# Design review: a nanobody against an Asgard acyl-CoA-binding protein

The starting design is a nanobody (VHH) that rests its CDR2, CDR3 and part of its framework against a largely helical face of an acyl-CoA-binding protein from the Asgard group.

Target sequence: MLITINPLIRNQNYGRKYSLSKGTNEIIKNEFEDAKLRSEKLSGLSTDVQLELYGLYKQALFGDVTGDRPGRMKVRARAKYDAWTSRKGMPKETAMQEYVKLINKLENSLKK

Starting design: EVQLVESGGGLVQAGGSLRLSCVASGITLSIGGAAWYRQPPGNERDWVATIYYASTYYADSVKGRFTVSRDNAKNTLYLQMNSLEPEDTATYYCWDATAQIWGQGTLVTVSS

Co-folded model of the target and the binder:
Amino acid sequence: MLITINPLIRNQNYGRKYSLSKGTNEIIKNEFEDAKLRSEKLSGLSTDVQLELYGLYKQALFGDVTGDRPGRMKVRARAKYDAWTSRKGMPKETAMQEYVKLINKLENSLKK
Amino acid sequence: EVQLVESGGGLVQAGGSLRLSCVASGITLSIGGAAWYRQPPGNERDWVATIYYASTYYADSVKGRFTVSRDNAKNTLYLQMNSLEPEDTATYYCWDATAQIWGQGTLVTVSS
């Protein structure tokens, strides 16, 4: 009795499962990378909006804040650290999606 | 003494609502970032919601059901929880991003 292993079906299902999972992660990452490039063309953003984008960006790339809060004399560095800290616990993929959403919102505002 | 005190937890039937409060003393709640976390029995503490200036962010599992807000005059952070499910059963913690301190938590139990 020949035991026939169908590697195409097994590989198809295996590759399909991996492809769907990998494809979903790649879509999120690709949208995020595209949004990073698009952000370079935005101008006239308020400081609050720039810090919001910064915090989401750092959370998306590195996860939760690391290092010590900068000293009180380093006002700009403290604001950036605090913006990143405010996203503590947010999953990296969520931060990527929220970054893309904010960039899209800002671009739509500028078209008006 | 700097502290955050959560209240408003309790036992509620599925589909019900609760409003949690977190009152800060010894500090002003950060206008930049404050958050709610929850720790289900036997599990790690999970991020639930963040308020950062005027922006709000939510974990996917609570989106559309929970609303984070704050009242700066009362130095209080709120979490309005609607359409509660048994999976929302947890101890809920308030967190301030600037001071990086936690409250002691308030238990929410959602029964079937």
């Amino acid at each position: 009795m020949l035991i026939t292993i169908n590697p195409l079906i097994r590989n198809q299902n295996y590759g399909r499962k991996y492809s769907l999972s990998k494809g979903t992660n790649e879509i999120i990452k690709n949208e995020f990378e595209d949004a990073k490039l698009r952000s370079e063309k935005l101008s006239g953003l308020s400081t609050d909006v720039q810090l919001e984008l910064y915090g989401l960006y750092k959370q998306a790339l590195f996860g939760d804040v690391t290092g010590d809060r900068p000293g009180r004399m380093k006002v700009r560095a403290r604001a950036k650290y605090d913006a990143w800290t405010s996203r503590k616990g947010m999953p990296k993929e969520t931060a990527m999606q929220e970054y893309v959403k904010l960039i899209n919102k800002l671009e739509n505002s500028l078209k008006k | 003494e700097v502290q955050l005190v959560e209240s408003g937890g309790g036992l509620v039937q599925a589909g019900g609502s609760l409003r949690l409060s977190c009152v800060a003393s010894g500090i002003t709640l950060s206008i930049g970032g404050a958050a709610w976390y929850r720790q289900p029995p036997g599990n790690e503490r999970d991020w639930v919601a963040t308020i950062y200036y005027a922006s709000t962010y939510y974990a996917d599992s609570v989106k559309g059901r929970f609303t984070v807000s704050r009242d700066n005059a009362k130095n209080t952070l709120y979490l309005q929880m609607n359409s509660l499910e048994p999976e929302d059963t947890a101890t809920y913690y308030c967190w301030d991003a600037t001071a990086q301190i936690w409250g002691q938590g308030t238990l929410v139990t959602v029964s079937s």

None of these binders has been made or tested, so all structures and binding effects are predictions. Numbering is sequential along each chain and follows no antibody scheme.

In CDR2, Tyr52 and Tyr57 lie against target Glu52 and Arg87. In CDR3, Trp95, Ala97 and Gln100 gather around target Thr85. Framework residues Tyr37 and Trp47 meet the target loop from Lys88 to Pro91. Each step alters the parent, meaning the best design so far, and every swap is in the binder.

## 1. Tyr52Glu and Tyr57His

Binder Tyr52 touches target Glu52, Ala83, Ser86 and Arg87, while Tyr57 hydrogen-bonds to target Glu52 and Arg87. With both swapped, the design is predicted to underperform the parent by a wide margin.

No reliable pose emerges. The new glutamate may be repelled by target Glu52, and histidine may fall short of tyrosine's partners, but this step cannot separate the two.

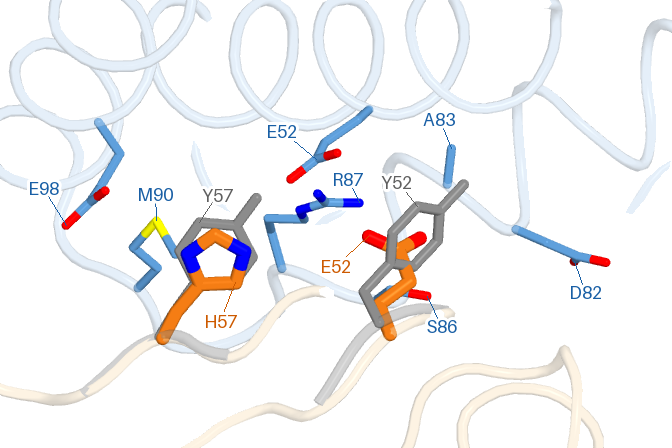
Tyr52Glu and Tyr57His on the parent's pose, with old side chains gray, new ones orange and target residues, including Glu52 and Arg87, blue. Here and below, any dashes link polar atoms that lie close in one sampled model; the text follows the consensus of the predictions, so the two can differ.

## 2. Tyr52Phe

This swap removes only the hydroxyl from the ring lying against target Ala83 and Ser86. What it produces is essentially unaltered predicted binding, and the parent stays.

Phenylalanine keeps the old contacts and adds target Leu51, while binder Tyr57 loses its hydrogen bond to target Arg87. The ring, more than its hydroxyl, seems to do the work here.

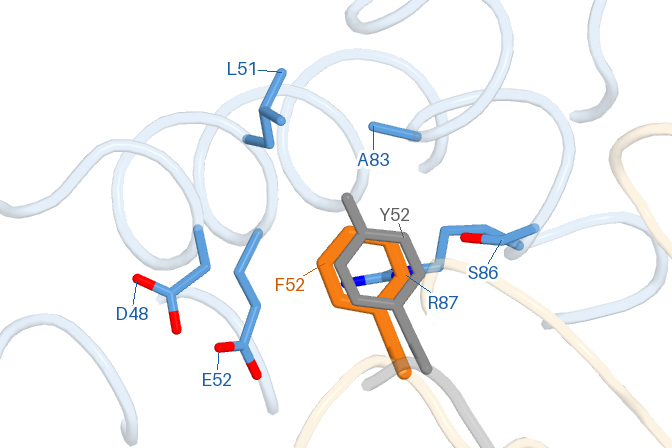
Tyr52Phe among target Leu51, Glu52, Ala83, Ser86 and Arg87.

## 3. Gly32Ser, Ser55Lys and Gln100Leu

Gly32 in CDR1 grazes target Ser86, and Ser55 hydrogen-bonds to target Glu52. Gln100 hydrogen-bonds to target Tyr81 and leans on Thr85. The triple variant is modelled as a much weaker binder than the parent.

Its placement is uncertain. Leucine cannot make glutamine's side-chain hydrogen bond, and lysine may be too long for serine's place despite a charge that suits glutamate. No swap can be singled out.

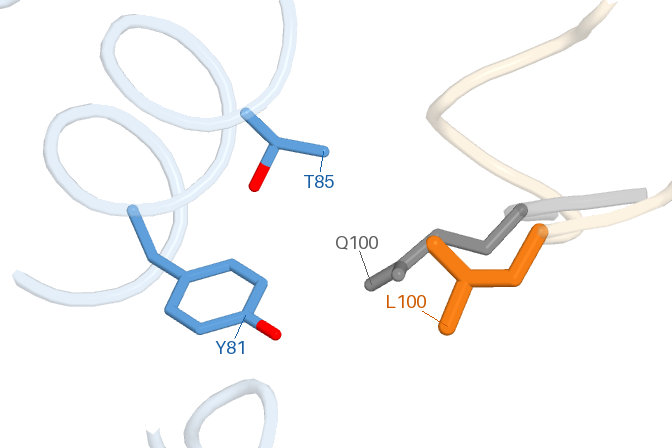
Gln100Leu on the parent's pose, beside target Tyr81 and Thr85.

## 4. Thr98Tyr

Thr98 in CDR3 makes only glancing contact with target Arg69 and Asp82. The Thr98Tyr variant shows sharply reduced binding in the prediction.

There is no dependable complex to inspect. A plausible inference is that a large aromatic ring does not fit where the compact threonine sits.

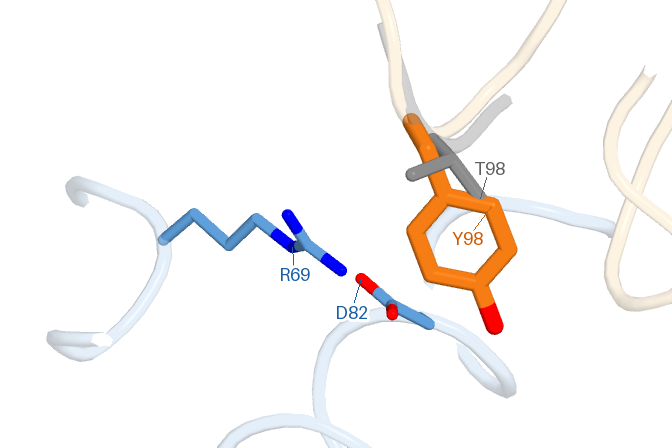
Thr98Tyr on the parent's pose, near target Arg69 and Asp82.

## 5. Tyr57Asn

Besides bonding to target Glu52 and Arg87, Tyr57 lies against target Leu56, Met90 and Glu98. With asparagine here, the expected result is a far poorer binder than the parent.

The variant finds no convincing pose. Asparagine can form hydrogen bonds, but it probably lacks both the reach to these partners and the surface to cover the leucine and methionine.

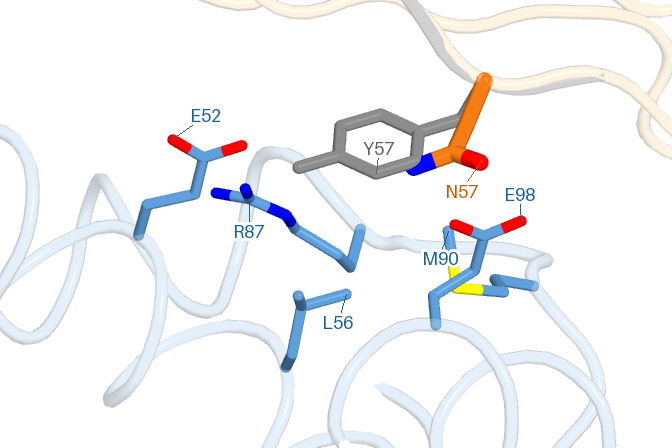
Tyr57Asn on the parent's pose, with target Glu52, Leu56, Arg87, Met90 and Glu98.

## 6. Gly32Asp

Gly32, which only brushes target Ser86, gains an acidic side chain. Set against the parent, this design is predicted to fall far behind.

No pose is trustworthy, but target Asp82 is nearby in the parent, so repulsion between carboxylates is a reasonable explanation.

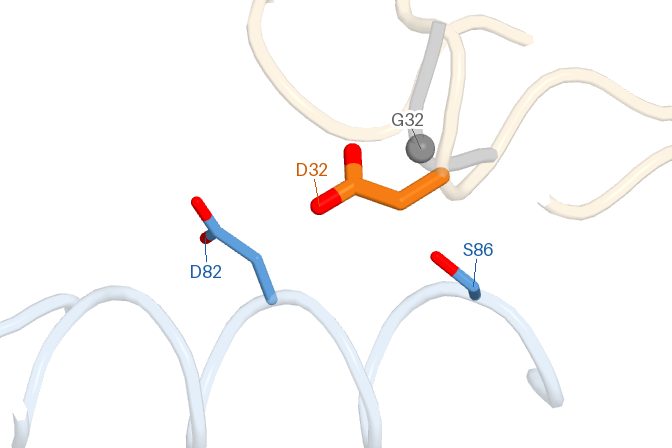
Gly32Asp on the parent's pose, near target Asp82 and Ser86.

## 7. Tyr53Arg and Tyr57Val

Tyr53 rests on target Asp48, and Tyr57 bridges target Glu52 and Arg87. Together the swaps produce much weaker computed binding.

The binder has no settled position. Arginine could in principle pair with the aspartate, but valine offers neither the ring nor the hydroxyl of Tyr57. Step 5 suggests that losing this tyrosine could be enough, leaving the arginine's effect unknown.

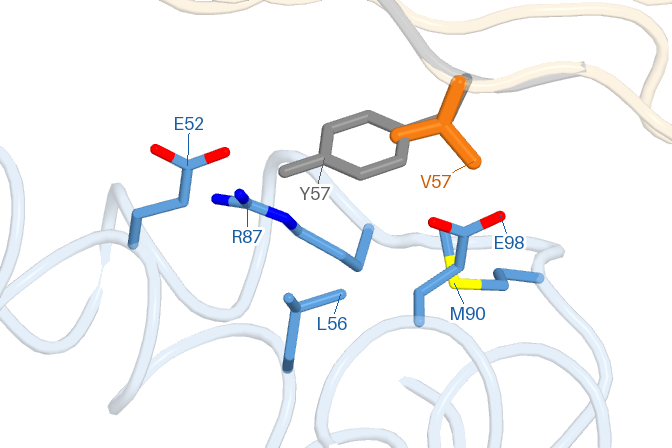
Tyr57Val on the parent's pose, facing target Glu52, Leu56, Arg87 and Met90.

## 8. Tyr52Glu

This swap from step 1 now comes alone, replacing the ring that touches target Glu52, Ala83, Ser86 and Arg87. The variant is predicted to be a far weaker binder than the parent.

It lacks a reliable pose even with binder Tyr57 intact. Glutamate likely gives up the ring's packing while bringing a negative charge close to the target's own Glu52.

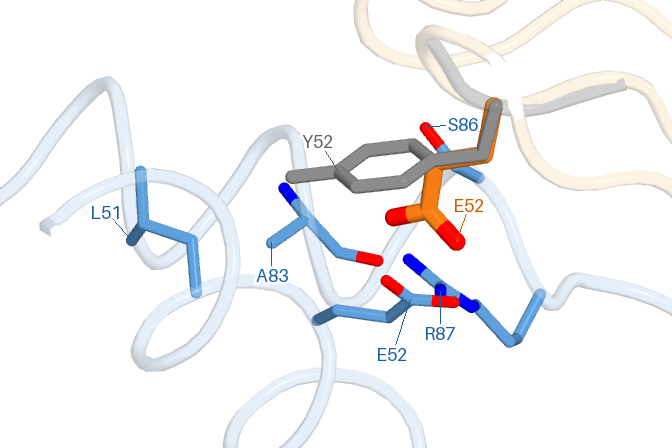
Tyr52Glu on the parent's pose, among target Leu51, Glu52, Ala83 and Arg87.

## 9. Gly33Arg and Tyr52Leu

Gly33 lightly touches target Ser86, which also lines the site of binder Tyr52. The double variant shows greatly reduced modelled binding.

No clear docking results. Leucine is hydrophobic but may fill a flat ring's space poorly, and arginine may crowd the interface where glycine took almost no room. Either could be responsible.

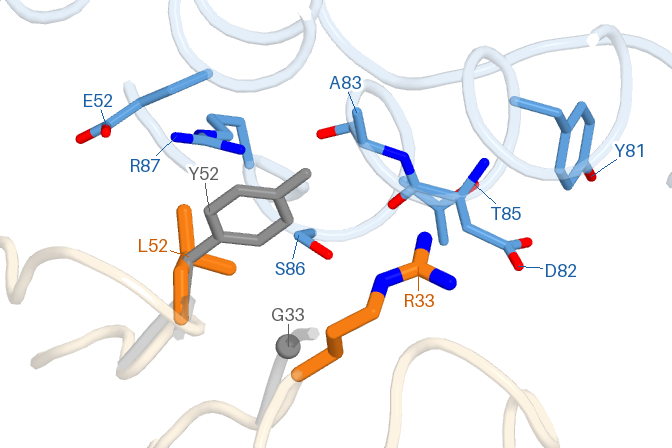
Gly33Arg and Tyr52Leu on the parent's pose, with target Glu52, Asp82, Ala83 and Ser86.

## 10. Thr50Ala

Thr50 in CDR2 has only marginal contact with target Ser86. Alanine in its place is expected to make a much poorer binder.

The pose becomes uncertain, and so slight a contact does not explain the loss. Threonine may help support the neighbouring binder residues.

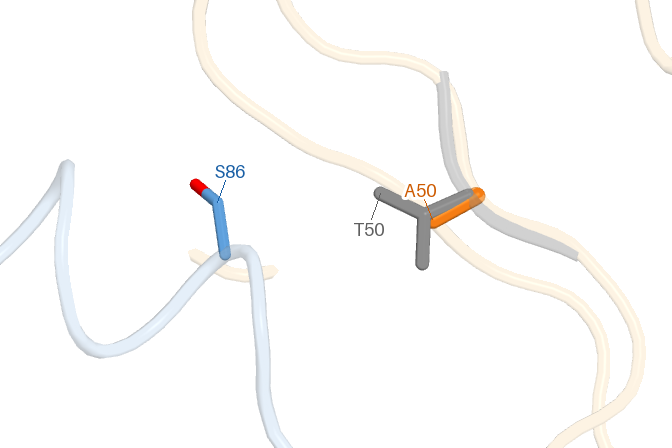
Thr50Ala on the parent's pose, beside target Ser86.

## 11. Tyr53Arg, Ser55Gly and Thr98Ser

Tyr53 covers target Asp48, Ser55 bonds to target Glu52, and Thr98 skims target Arg69 and Asp82. This set of swaps heavily underperforms the parent in the prediction.

New contacts cannot be assigned with confidence. Glycine removes a bonding hydroxyl and may loosen CDR2, though the other swaps could matter as much.

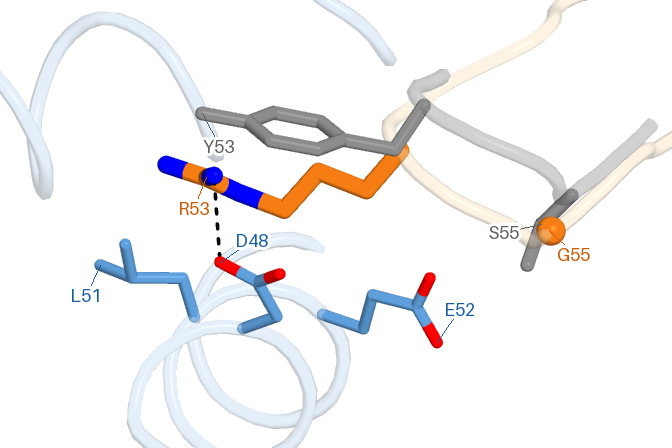
Tyr53Arg and Ser55Gly with target Asp48, Leu51 and Glu52.

## 12. Ala34Val and Tyr52Phe

Ala34 in CDR1 has no consistent target contact, while Tyr52 occupies the site by target Ala83 and Ser86. The pair produces tighter predicted binding and becomes the new parent.

As in step 2, Phe52 adds target Leu51, and Tyr57 loses its hydrogen bond to target Arg87, though it now lies against that residue. Tyr37 gains packing against target Lys88, and the Thr98 backbone bonds to target Arg69. Binder Lys63 also no longer sits close to the like charge of target Lys101.

Since Tyr52Phe alone is neutral, the gain points to Val34, at least alongside Phe52. Valine makes no steady target contact either, so it may act by filling space within the nanobody and adjusting its loops.

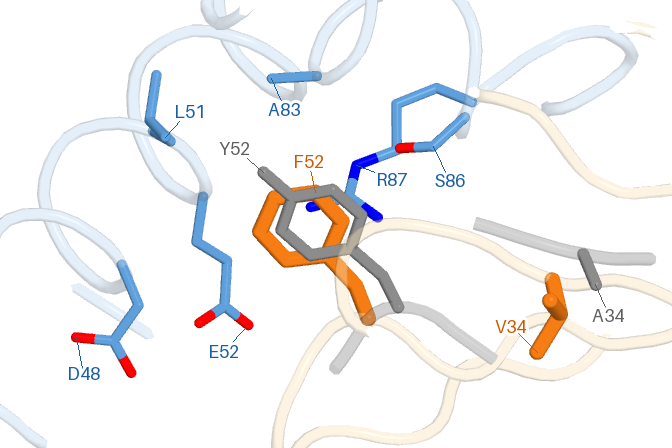
Ala34Val and Tyr52Phe, with target Leu51, Glu52, Ala83, Ser86 and Arg87.

## 13. Phe52Ile, Ser55Asp and Tyr57Arg

All three binder residues touch target Glu52, Phe52 through packing and the others through hydrogen bonds. As a variant of the new parent, this design is a far weaker predicted binder.

It has no credible pose. Both rings are gone and an acid is placed beside the target glutamate, so several penalties may combine.

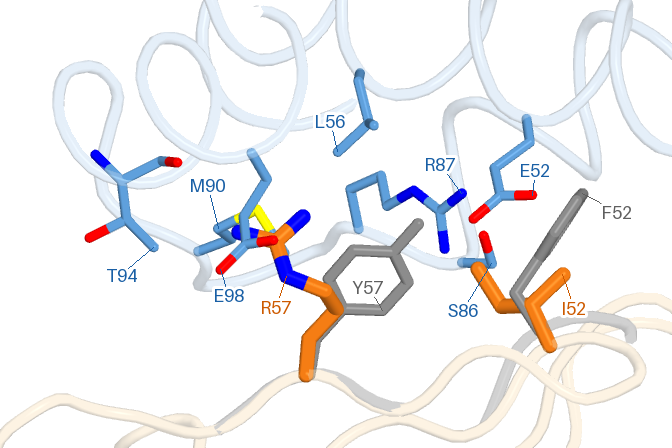
Phe52Ile and Tyr57Arg on the parent's pose, with target Glu52, Leu56, Arg87 and Glu98.

## 14. Thr98Val

In the parent, Thr98 hydrogen-bonds through its backbone to target Arg69. The Thr98Val variant shows improved computed binding and is carried forward.

Val98 lies against target Asp82, and the Arg69 bond is no longer seen. Valine keeps threonine's branched shape with a methyl in place of the hydroxyl. Taken with the tyrosine of step 4, this suggests room for a small nonpolar group but not a bulky ring.

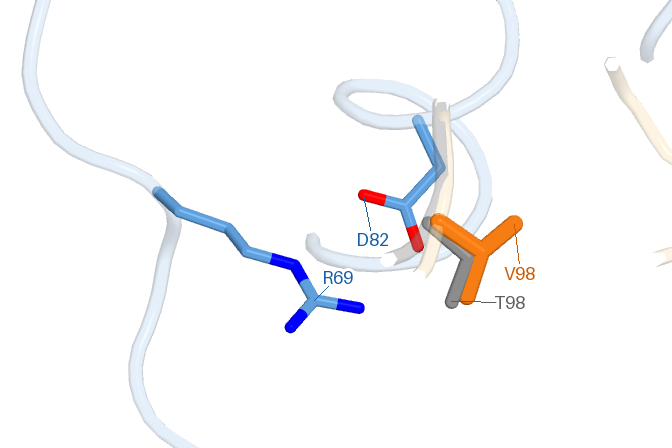
Thr98Val beside target Arg69 and Asp82.

## 15. Tyr53Phe and Ala97Ser

Tyr53 lies on target Asp48, and Ala97 sits against target Thr85 and Ser86. With these swaps, the prediction is a poorer binder than the parent, which is retained.

Both new residues keep the same partners, while binder Tyr37 loses its packing against target Lys88. Burying a serine hydroxyl without a new hydrogen bond may be costly, but neither swap is isolated.

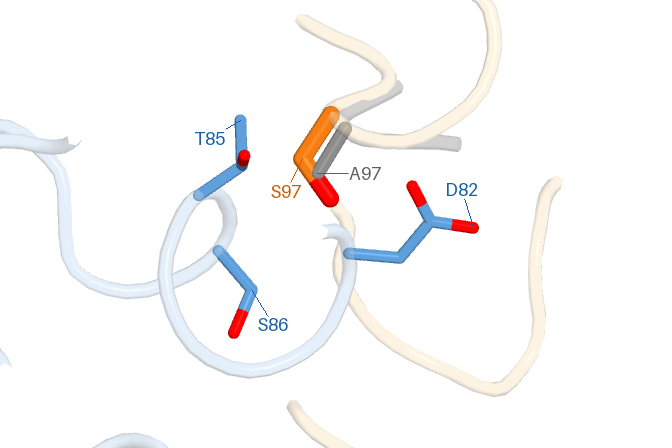
Ala97Ser with target Asp82, Thr85 and Ser86.

## 16. Phe52Gln and Tyr53Phe

Phe52 touches target Leu51, Glu52, Ala83, Ser86 and Arg87, and Tyr53 touches target Asp48. The double swap is predicted to trail the parent by a long way.

No firm pose is found. Polar, flexible glutamine is the likelier cause, since every variant so far without an aromatic ring at binder position 52 fares similarly.

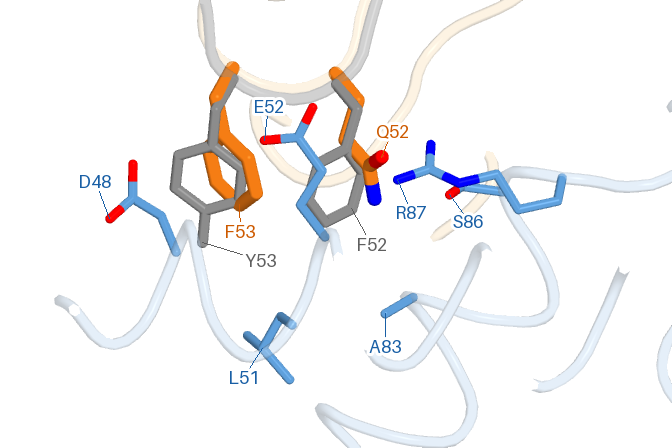
Phe52Gln and Tyr53Phe on the parent's pose, with target Asp48, Leu51, Glu52 and Ala83.

## 17. Gly32Ile, Tyr53Phe and Ala54Ser

Gly32 just reaches target Ser86, Tyr53 rests on target Asp48, and Ala54 has no lasting target contact. These swaps produce tighter modelled binding, and all three are kept.

Ile32 now lies against target Asp82, Phe53 stays on target Asp48, and Ser54 makes no steady contact. Tyr57 regains its hydrogen bond to target Arg87, and Gln100 its packing against target Thr85. The added isoleucine surface is a plausible contributor, though the credit cannot be divided. Its fit also suggests that aspartate's problem in step 6 is charge more than size.

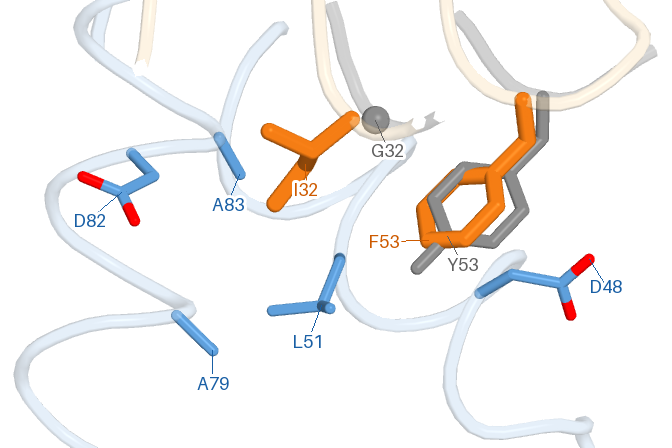
Gly32Ile and Tyr53Phe with target Asp48, Leu51, Ala79, Asp82 and Ala83.

## The resulting design and what the target favors

The best design is that of step 17, which carries Gly32Ile, Ala34Val, Tyr52Phe, Tyr53Phe, Ala54Ser and Thr98Val. It is predicted to bind far better than the start, with a confidently modelled interface.

Final design: EVQLVESGGGLVQAGGSLRLSCVASGITLSIIGVAWYRQPPGNERDWVATIFFSSTYYADSVKGRFTVSRDNAKNTLYLQMNSLEPEDTATYYCWDAVAQIWGQGTLVTVSS

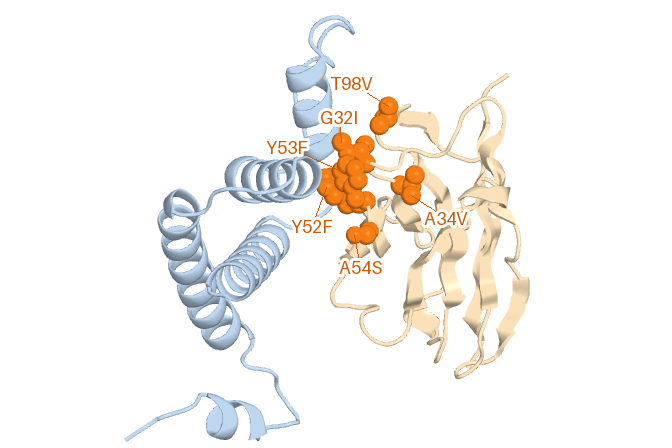
The final complex, with the target pale blue, the binder pale orange and side chains that differ from the start as orange spheres.

The predictions favor two aromatic anchors in CDR2. Binder position 52 takes phenylalanine or tyrosine against target Glu52, Ala83, Ser86 and Arg87. Position 57 favors tyrosine, which covers target Leu56 and Met90 while bonding to Glu52 and Arg87. Beside them, binder Ser55 bonds to the same glutamate and a ring at position 53 covers target Asp48, although neither position is varied alone.

Around target Asp82, the favored binder side chains are branched and nonpolar: valine at 98 and, less certainly, isoleucine at 32. Binder Val34 and Thr50 appear to matter despite little or no direct contact. Tyr37, Trp47 and Trp95 hold the target's Thr85 and its Lys88 to Pro91 loop, and binder Lys63 ends in a salt bridge with target Glu98, but none of these is ever swapped.

The predictions argue against acids at binder positions 32 and 52, a bulky ring at 98, alanine at 50, and the loss of either anchor. Serine at 97 is also suspect, since the swap that accompanies it appears in the best design. Arginine or lysine might seem suited to the target's acidic residues, but no variant adding one improves predicted binding, although each also carries other swaps.